Client: The target is the RNA-binding PUA-like domain-containing protein annotated as rRNA small subunit methyltransferase F, from a Candidatus Pacearchaeota archaeon.

Target sequence: MTIDLLDRTKKKKILEMLEKEYGISQLPHLFIKSGKEKIRIFSGSLSKEELNDLAKTVHVDSIGIKLLTLETFNGEKEGIRLSFDILNMPEIKSQITKNFLEITDEQLSTWLKGDNLDLDIKKENKELKSRFIIIKHNNDFFGIARNQGFLKNYVPKERRLRN

Starting design, a 92-residue minibinder: GPVEKVIEKAKGFSKETRQNLLKTLKVFRKLVVDDFEDEDQTYTIELVAISNGIKFKLTIRNAIVTLFINDKELGRLNEEEFEELIKELEKQ

Modelled complex:
């Protein structure tokens, strides 16, 4: 079975969405569909053909770095949730120009434990209307929140502090 | 050491499963050849393959390979140890 690579048209549509929502316009990686709604990126030295040839040797189910999930609710698009892992990759981090919220030291401590932030975005920043918002502290990104009257923490369990 | 611990666990596998592990690791090696150079990476590279109903997974983060069979960790290896593991499995 071959790896599910996105063609140029599908990749362009994803990049247009990423640019509109986060400012990310250029990713030279191969985009790989993983399941129904997830996209991974792979930037190894192998060509598309070489990658497919290797995948025929063993049934490769998935490869690469988690990039995003296309979120839906009741069959409707809800937005793009970026993966935690890619937020601070230099080539992605440098392109993120919007859709982030700066938080305080105290809020960061709460956030890193996996807790939600009890913030009313409508009162704090009317310009942040997206369903998914990047959490920023100083020069680094610390995850993705779902804006639902408070900020629900979407940092994966394996990335959370336990203190 | 870490290579010996993985080999010892692999002795519990059938010959066919050990051969599939070796074959899978050689494919993974070709896919990640350039990914051992970044010891400060913030992301995890993941490779998953299925052979005869057995799930093989490799992850790389901070130049350390972690190997899994059916979601159970077999071991953690640096680049030299990963190459050594492959060479030791070839001696079968």
């Amino acid at each position: 079975m071959t790896i599910d690579l996105l063609d140029r048209t599908k990749k362009k549509k994803i990049l247009e969405m990423l640019e509109k929502e986060y400012g990310i316009s250029q990713l030279p990686h191969l985009f790989i569909k993983s399941g129904k709604e997830k996209i991974r990126i792979f930037s190894g030295s192998l060509s598309k053909e070489e990658l497919n040839d290797l995948a025929k040797t063993v049934h490769v189910d998935s490869i690469g770095i988690k990039l995003l999930t296309l979120e839906t609710f009741n069959g409707e698009k809800e937005g793009i949730r970026l993966s935690f892992d890619i937020l601070n990759m230099p080539e992605i981090k440098s392109q993120i120009t919007k859709n982030f919220l700066e938080i305080t030291d105290e809020q960061l401590s709460t956030w890193l434990k996996g807790d939600n932030l009890d913030l009313d975005i409508k009162k704090e920043n009317k310009e942040l209307k997206s369903r998914f918002i990047i959490i920023k502290h100083n020069n680094d990104f610390f995850g993705i929140a779902r804006n639902q009257g408070f900020l629900k923490n979407y940092v994966p369990k394996e990335r959370r502090l336990r203190n | 050491g870490p290579v010996e611990k993985v080999i010892e666990k692999a002795k519990g596998f059938s010959k066919e499963t050990r051969q599939n592990l070796l074959k899978t690791l050689k494919v993974f090696r070709k896919l990640v050849v350039d990914d051992f150079e970044d010891e400060d990476q913030t992301y995890t590279i993941e490779l998953v393959a299925i052979s005869n109903g057995i799930k093989f997974k490799l992850t790389i983060r901070n130049a350390i390979v972690t190997l899994f069979i059916n979601d159970k960790e077999l071991g953690r290896l640096n680049e030299e140890e990963f190459e050594e593991l492959i060479k030791e499995l070839e001696k079968q």

How does the binder sit?

Consultant: Its first strand pairs with the target's backbone along His59 to Gly64. Its second helix lies against target Leu54, Thr57 and Val58, and a loop reaches target Asp85, Met89 and Arg159. All structures and outcomes here are computed predictions, with no binding measured.

Client: One variant changes isoleucine 45 to valine and leucine 47 to arginine. These strand residues touch target Ile65 and Ile63, respectively. Before I order it, is it predicted to bind better or worse?

Consultant: Much worse; predicted binding drops, and no reliable pose emerges. Arginine probably brings charge into a hydrophobic patch, though the shorter valine may also contribute.

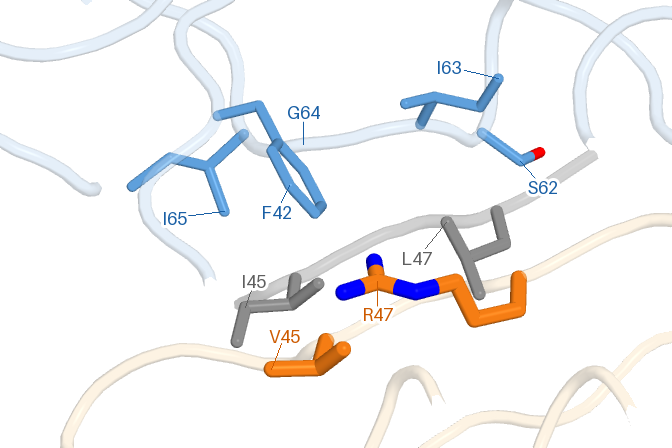
Leucine 47 to arginine and isoleucine 45 to valine near target Ile63 and Ile65, with old side chains gray, new ones orange and target residues blue. In every panel, a dashed line is a polar contact in that particular model; the text follows the consensus of the predictions, so the two can differ.

Client: Are leucine 31 to phenylalanine and glutamate 46 to isoleucine favourable? Helix residue Leu31 touches target Leu54, and strand residue Glu46 forms a salt bridge with target Arg40.

Consultant: No, they are predicted to be very unfavourable. The binder's placement becomes uncertain. Isoleucine cannot keep the salt bridge, and phenylalanine may crowd the helix contact.

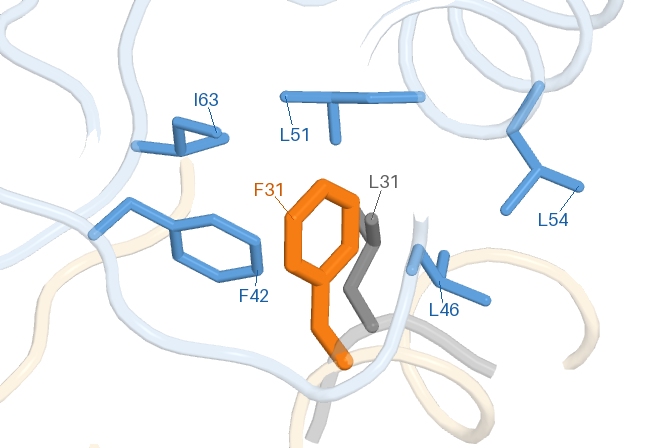
Leucine 31 to phenylalanine, overlaid on the earlier pose, near target Phe42, Leu46 and Leu54.

Client: Do leucine 31 to isoleucine and valine 48 to tyrosine improve complementarity? Val48 pairs with the backbone of target Asp61 and Ser62.

Consultant: No, modelled binding worsens sharply, leaving no dependable pose. Isoleucine's branching may suit the helix poorly, or tyrosine may be too bulky.

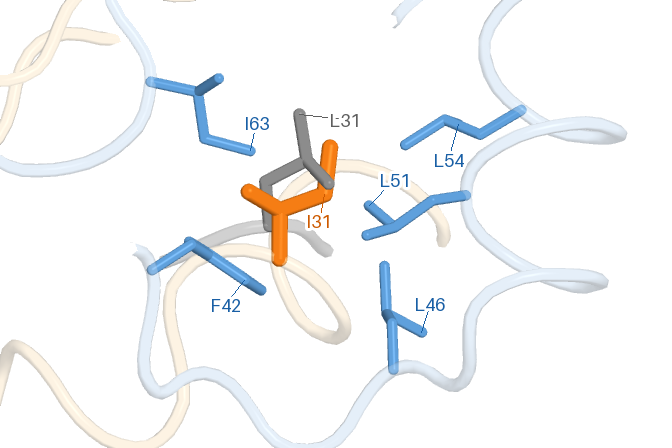
Leucine 31 to isoleucine near target Phe42, Leu46 and Leu54.

Client: Is valine 27 to serine with glutamate 46 to leucine an upgrade? Val27, in the helix, rests against target Thr57 and Val58.

Consultant: No, it is a large predicted downgrade, with no clear docking. Giving up both a hydrophobic contact and a charge pair is the likely cost.

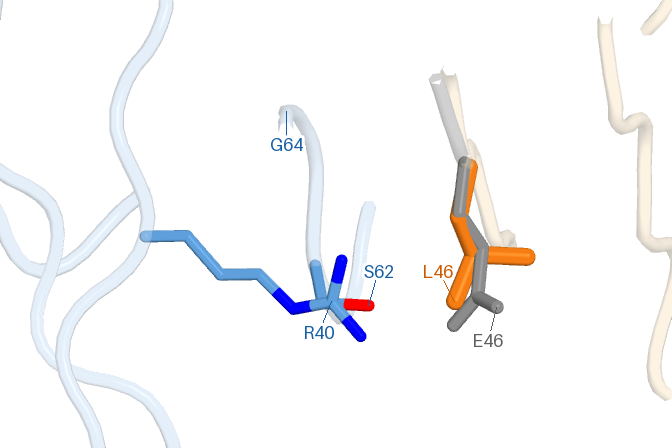
Glutamate 46 to leucine, overlaid on the earlier pose, near target Arg40 and Ser62.

Client: After aspartate 34 to asparagine and valine 48 to isoleucine, does modelled binding go down? Helix residue Asp34 only grazes target Ser45.

Consultant: No, it is predicted to stay level. Asn34 remains peripheral, while Ile48 keeps the backbone pairing and also leans on target Ser62. Both changes seem conservative enough to tolerate. The starting design remains the running best.

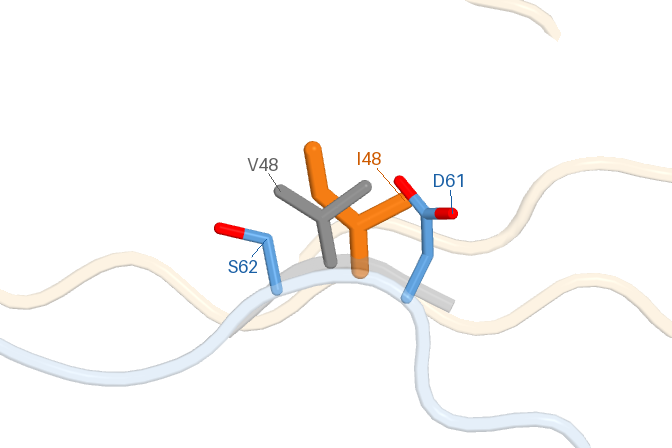
Valine 48 to isoleucine beside target Asp61 and Ser62.

Client: Is computed binding better or worse with aspartate 35 to glutamate and threonine 42 to proline? Helix residue Asp35 has no lasting target contact, and loop residue Thr42 skims target Asp85, Asn88 and Met89.

Consultant: Far better; predicted binding improves, and this becomes the running best. Pro42 rests on target Asn88, while Glu35 still has no steady partner. The helix contacts shift too: binder Asn20 meets target Val58, and binder Lys23 trades packing against target Thr57 and Val58 for contacts with Asp53 and Leu54. Proline might stiffen the loop, but this variant cannot separate the mutations.

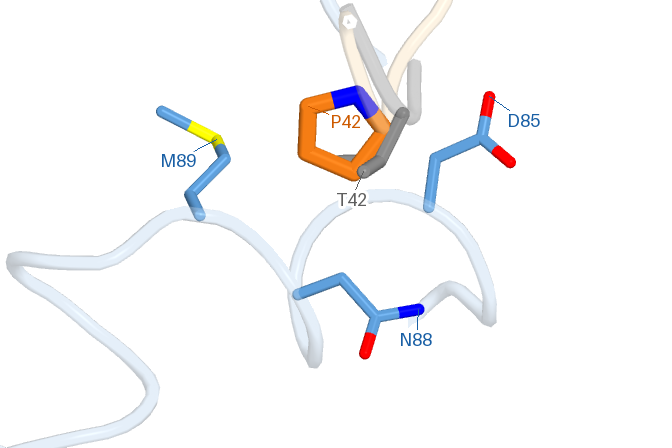
Threonine 42 to proline near target Asp85, Asn88 and Met89.

Client: Are threonine 44 to glutamate and valine 48 to tryptophan favourable? In the loop, Thr44 hydrogen-bonds to target Arg159 and, through its backbone, to target Asp85.

Consultant: No, the prediction is strongly unfavourable and gives no trustworthy pose. Target Asp85 may repel glutamate, and tryptophan may not fit beside the paired strand.

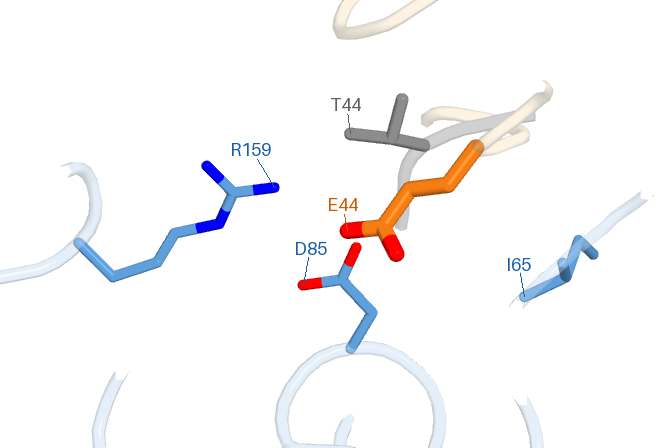
Threonine 44 to glutamate, overlaid on the earlier pose, near target Asp85 and Arg159.

Client: Do threonine 44 to tyrosine and glutamate 46 to serine improve the fit? Glu46 now hydrogen-bonds to target Ser62 as well as pairing with Arg40.

Consultant: No, computed binding worsens greatly, and the placement is unresolved. Serine is short and uncharged, so it probably leaves target Arg40 unpartnered, while tyrosine may disrupt the loop's hydrogen bonds.

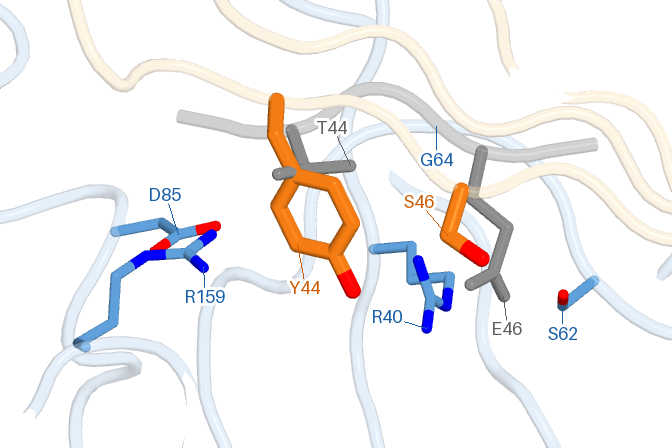
Glutamate 46 to serine and threonine 44 to tyrosine, overlaid on the earlier pose, near target Arg40, Asp85 and Arg159.

Client: Is proline 42 to threonine with leucine 74 to isoleucine an upgrade? Pro42 touches target Asn88, and Leu74, in the fourth strand, has no regular target contact.

Consultant: No, it is a predicted sideways move, so the running best stays. Thr42 only brushes the target, Ile74 gains no contact, and binder Arg61 loses a salt bridge to target Asp85. Removing proline costs little here, so it cannot simply take credit for the earlier gain, which the contacts leave unexplained.

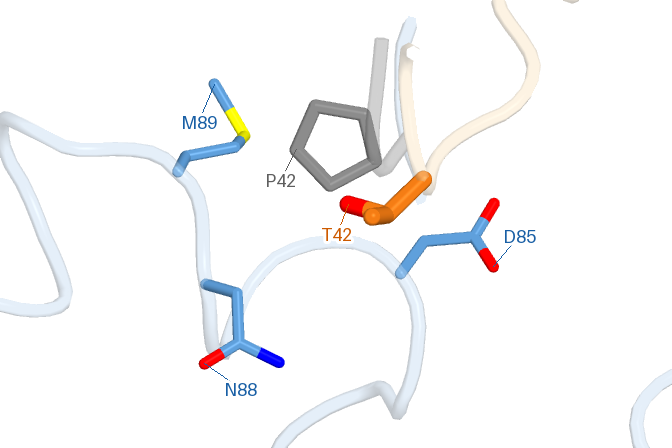
Proline 42 to threonine near target Asp85, Asn88 and Met89.

Client: Does expected binding fall after tyrosine 43 to tryptophan and glutamate 46 to arginine? Loop residue Tyr43 lies against target Ile65, Asp85 and Met89.

Consultant: Yes, predicted binding falls steeply. Trp43 keeps target Ile65 and Met89 but loses Asp85. Arg46 loses the salt bridge and the backbone pairing with target Gly64. Repulsion from target Arg40 is plausible, though tryptophan may share the blame.

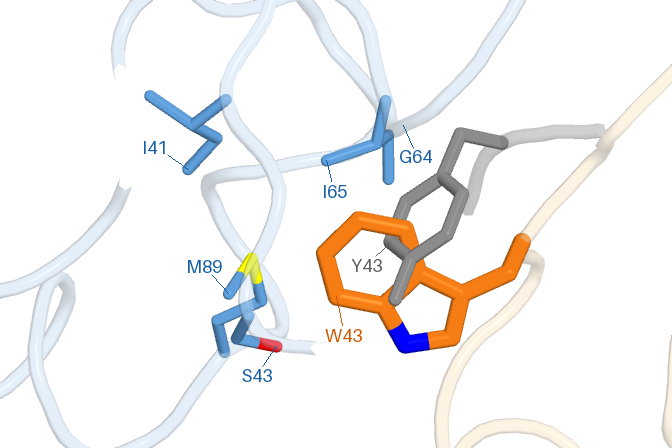
Tyrosine 43 to tryptophan, with the old binder overlaid on the new pose, near target Ile65 and Met89.

Client: Is the variant with lysine 23 to alanine and serine 51 to phenylalanine predicted to bind better or worse? Lys23 hydrogen-bonds to the backbone of target Asp53 and touches Leu54; strand residue Ser51 hardly reaches target Val58.

Consultant: Much worse; expected binding drops, with no convincing pose. Alanine probably removes a helix anchor, and phenylalanine may crowd the interface edge.

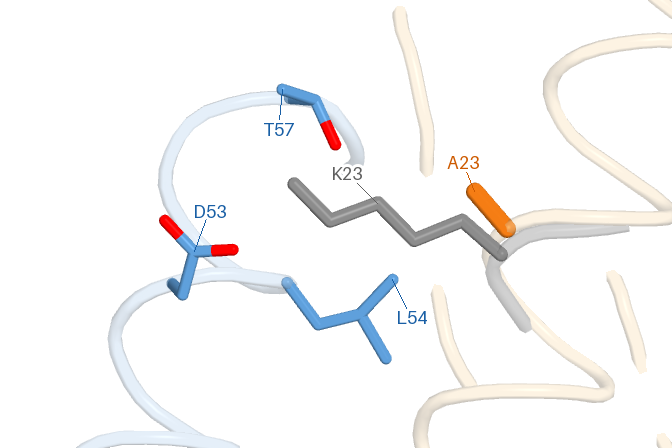
Lysine 23 to alanine, overlaid on the earlier pose, near target Asp53, Leu54 and Thr57.

Client: Are isoleucine 45 to methionine and isoleucine 50 to threonine favourable? Ile45 touches target Gly64 and Ile65. Further along the strand, Ile50 rests on target His59 and pairs with its backbone.

Consultant: Yes, they are predicted to be favourable, and both enter the running best. Met45 additionally reaches target Phe42, Thr50 keeps the pairing and adds hydrogen bonds to target Asp61, and binder Leu47 gains contact with target Leu54. Flexible methionine may fill the hydrophobic patch better, while a hydroxyl suits aspartate. Either or both could explain the gain.

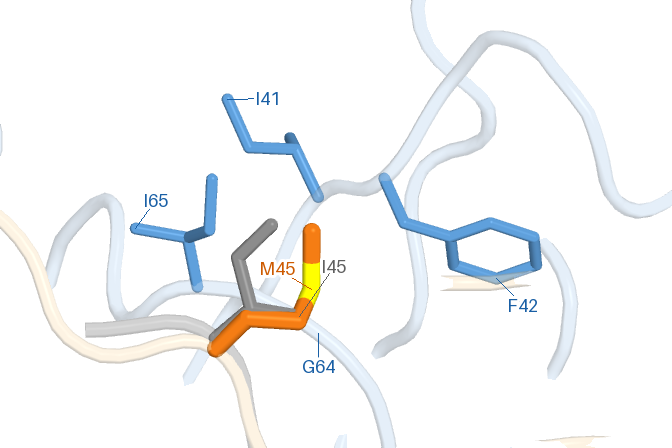
Isoleucine 45 to methionine near target Phe42, Gly64 and Ile65.

Client: Do leucine 47 to isoleucine and valine 48 to leucine improve complementarity? Leu47 touches target Leu54 and Ile63, and Val48 touches target Asp61 and Ser62.

Consultant: No, modelled binding worsens. The backbone pairing survives, but Ile47 loses target Leu54 and Leu48 no longer packs against target Ser62. Side-chain shape appears to matter here, beyond hydrophobicity.

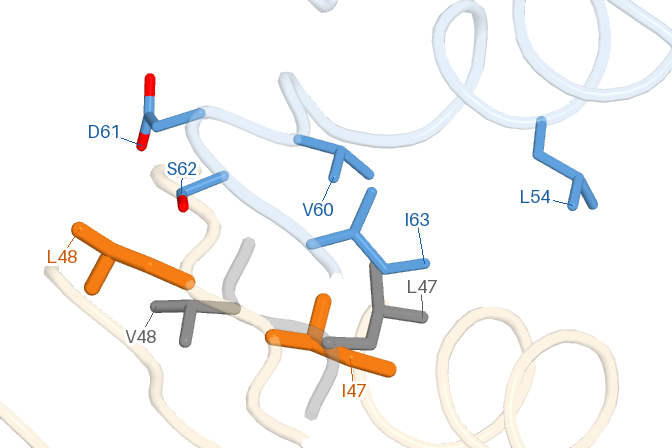
Valine 48 to leucine and leucine 47 to isoleucine near target Leu54, Ser62 and Ile63.

Client: Is leucine 31 to glutamate with proline 42 to leucine an upgrade? Leu31 now nestles among target Phe42, Leu46 and Ile63, while Pro42 touches target Asn88 and Met89.

Consultant: No, it is a major predicted downgrade. Glu31 hydrogen-bonds to target Ser43 but loses Ile63, and Leu42 loses target Met89. The new bonds probably cannot repay the cost of burying a charge.

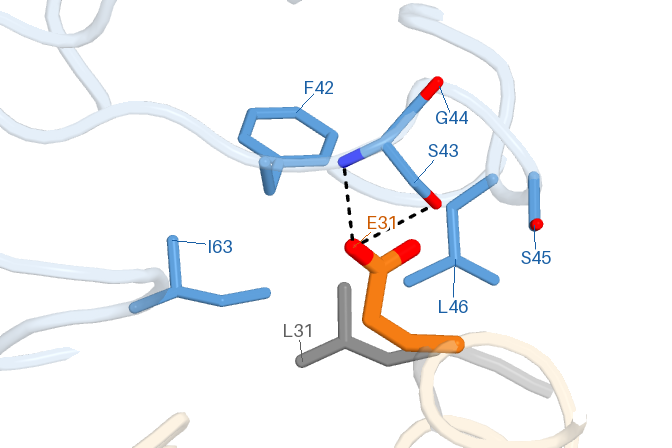
Leucine 31 to glutamate near target Phe42, Ser43, Leu46 and Ile63.

Client: Does modelled binding go down after valine 27 to leucine and proline 42 to tyrosine? Val27 now sits against target Leu46 and Leu54.

Consultant: Yes, it is predicted to go down. Leu27 adds target Glu50, and Tyr42 trades target Met89 for a backbone hydrogen bond to Arg159. However, binder Leu47 loses target Leu54, and binder Arg61 loses its salt bridge. The larger side chains may displace their neighbours.

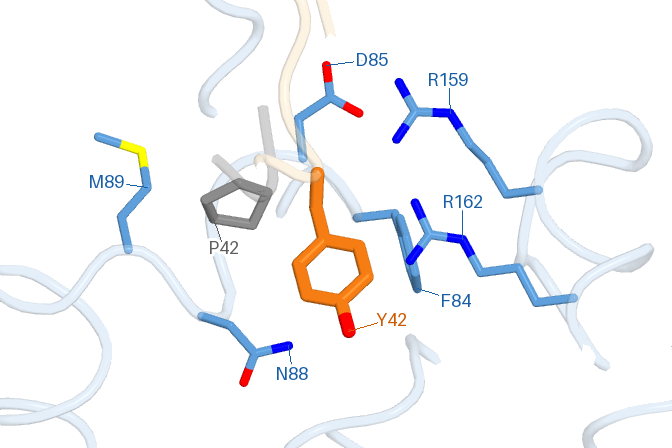
Proline 42 to tyrosine near target Asn88, Met89 and Arg159.

Client: If I order threonine 44 to lysine with alanine 49 to serine, is expected binding better or worse? Thr44 bonds to target Asp85 and Arg159, and strand residue Ala49 touches target Val58.

Consultant: Worse; predicted binding drops. Ser49 hydrogen-bonds to the backbone of target His59, but Lys44 loses threonine's bonds, and binder Arg61 again loses its salt bridge. Lysine may be too long for this spot.

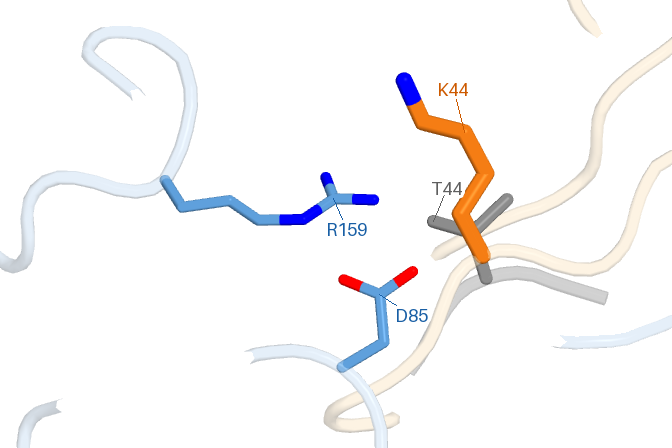
Threonine 44 to lysine near target Asp85 and Arg159.

Client: Which design is best overall?

Consultant: The one carrying aspartate 35 to glutamate, threonine 42 to proline, isoleucine 45 to methionine and isoleucine 50 to threonine. It is predicted to bind far better than the start, with a confidently modelled interface.

Final sequence: GPVEKVIEKAKGFSKETRQNLLKTLKVFRKLVVDEFEDEDQPYTMELVATSNGIKFKLTIRNAIVTLFINDKELGRLNEEEFEELIKELEKQ

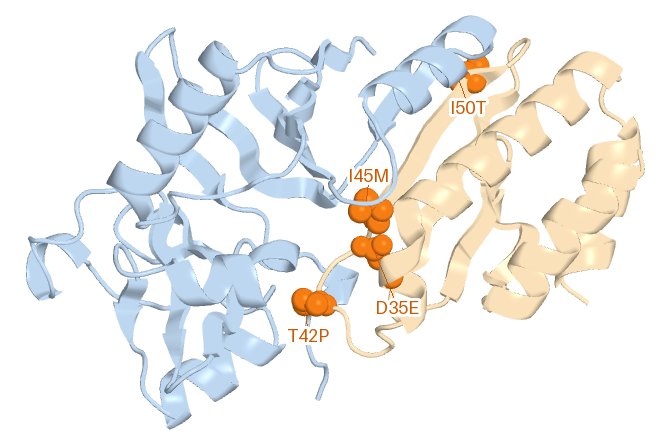
The whole final complex, with the target pale blue, the binder pale orange and side chains that differ from the start as orange spheres.

Client: What does this target want from a binder?

Consultant: The mutations come in pairs, so individual preferences are inferences. The predictions favour a strand paired through the backbones of binder positions 46, 48 and 50. Along it, they favour hydrophobic Met45 and Leu47 against target Phe42, Ile65, Leu54 and Ile63, acidic Glu46 facing target Arg40, valine or isoleucine at 48, and a small hydrogen-bond donor at 50 for target Asp61.

On the binder's helix, they favour Lys23 for hydrogen bonding, with Val27 and Leu31 for hydrophobic packing. In its loop, they favour keeping Tyr43 and the short, polar Thr44 near target Asp85, which binder Arg61 also engages; position 42 accepts proline or threonine.

They disfavour variants that put charge at binder positions 31 or 47, aromatic bulk at 48 or long side chains at 44, and every variant tried that replaces Glu46.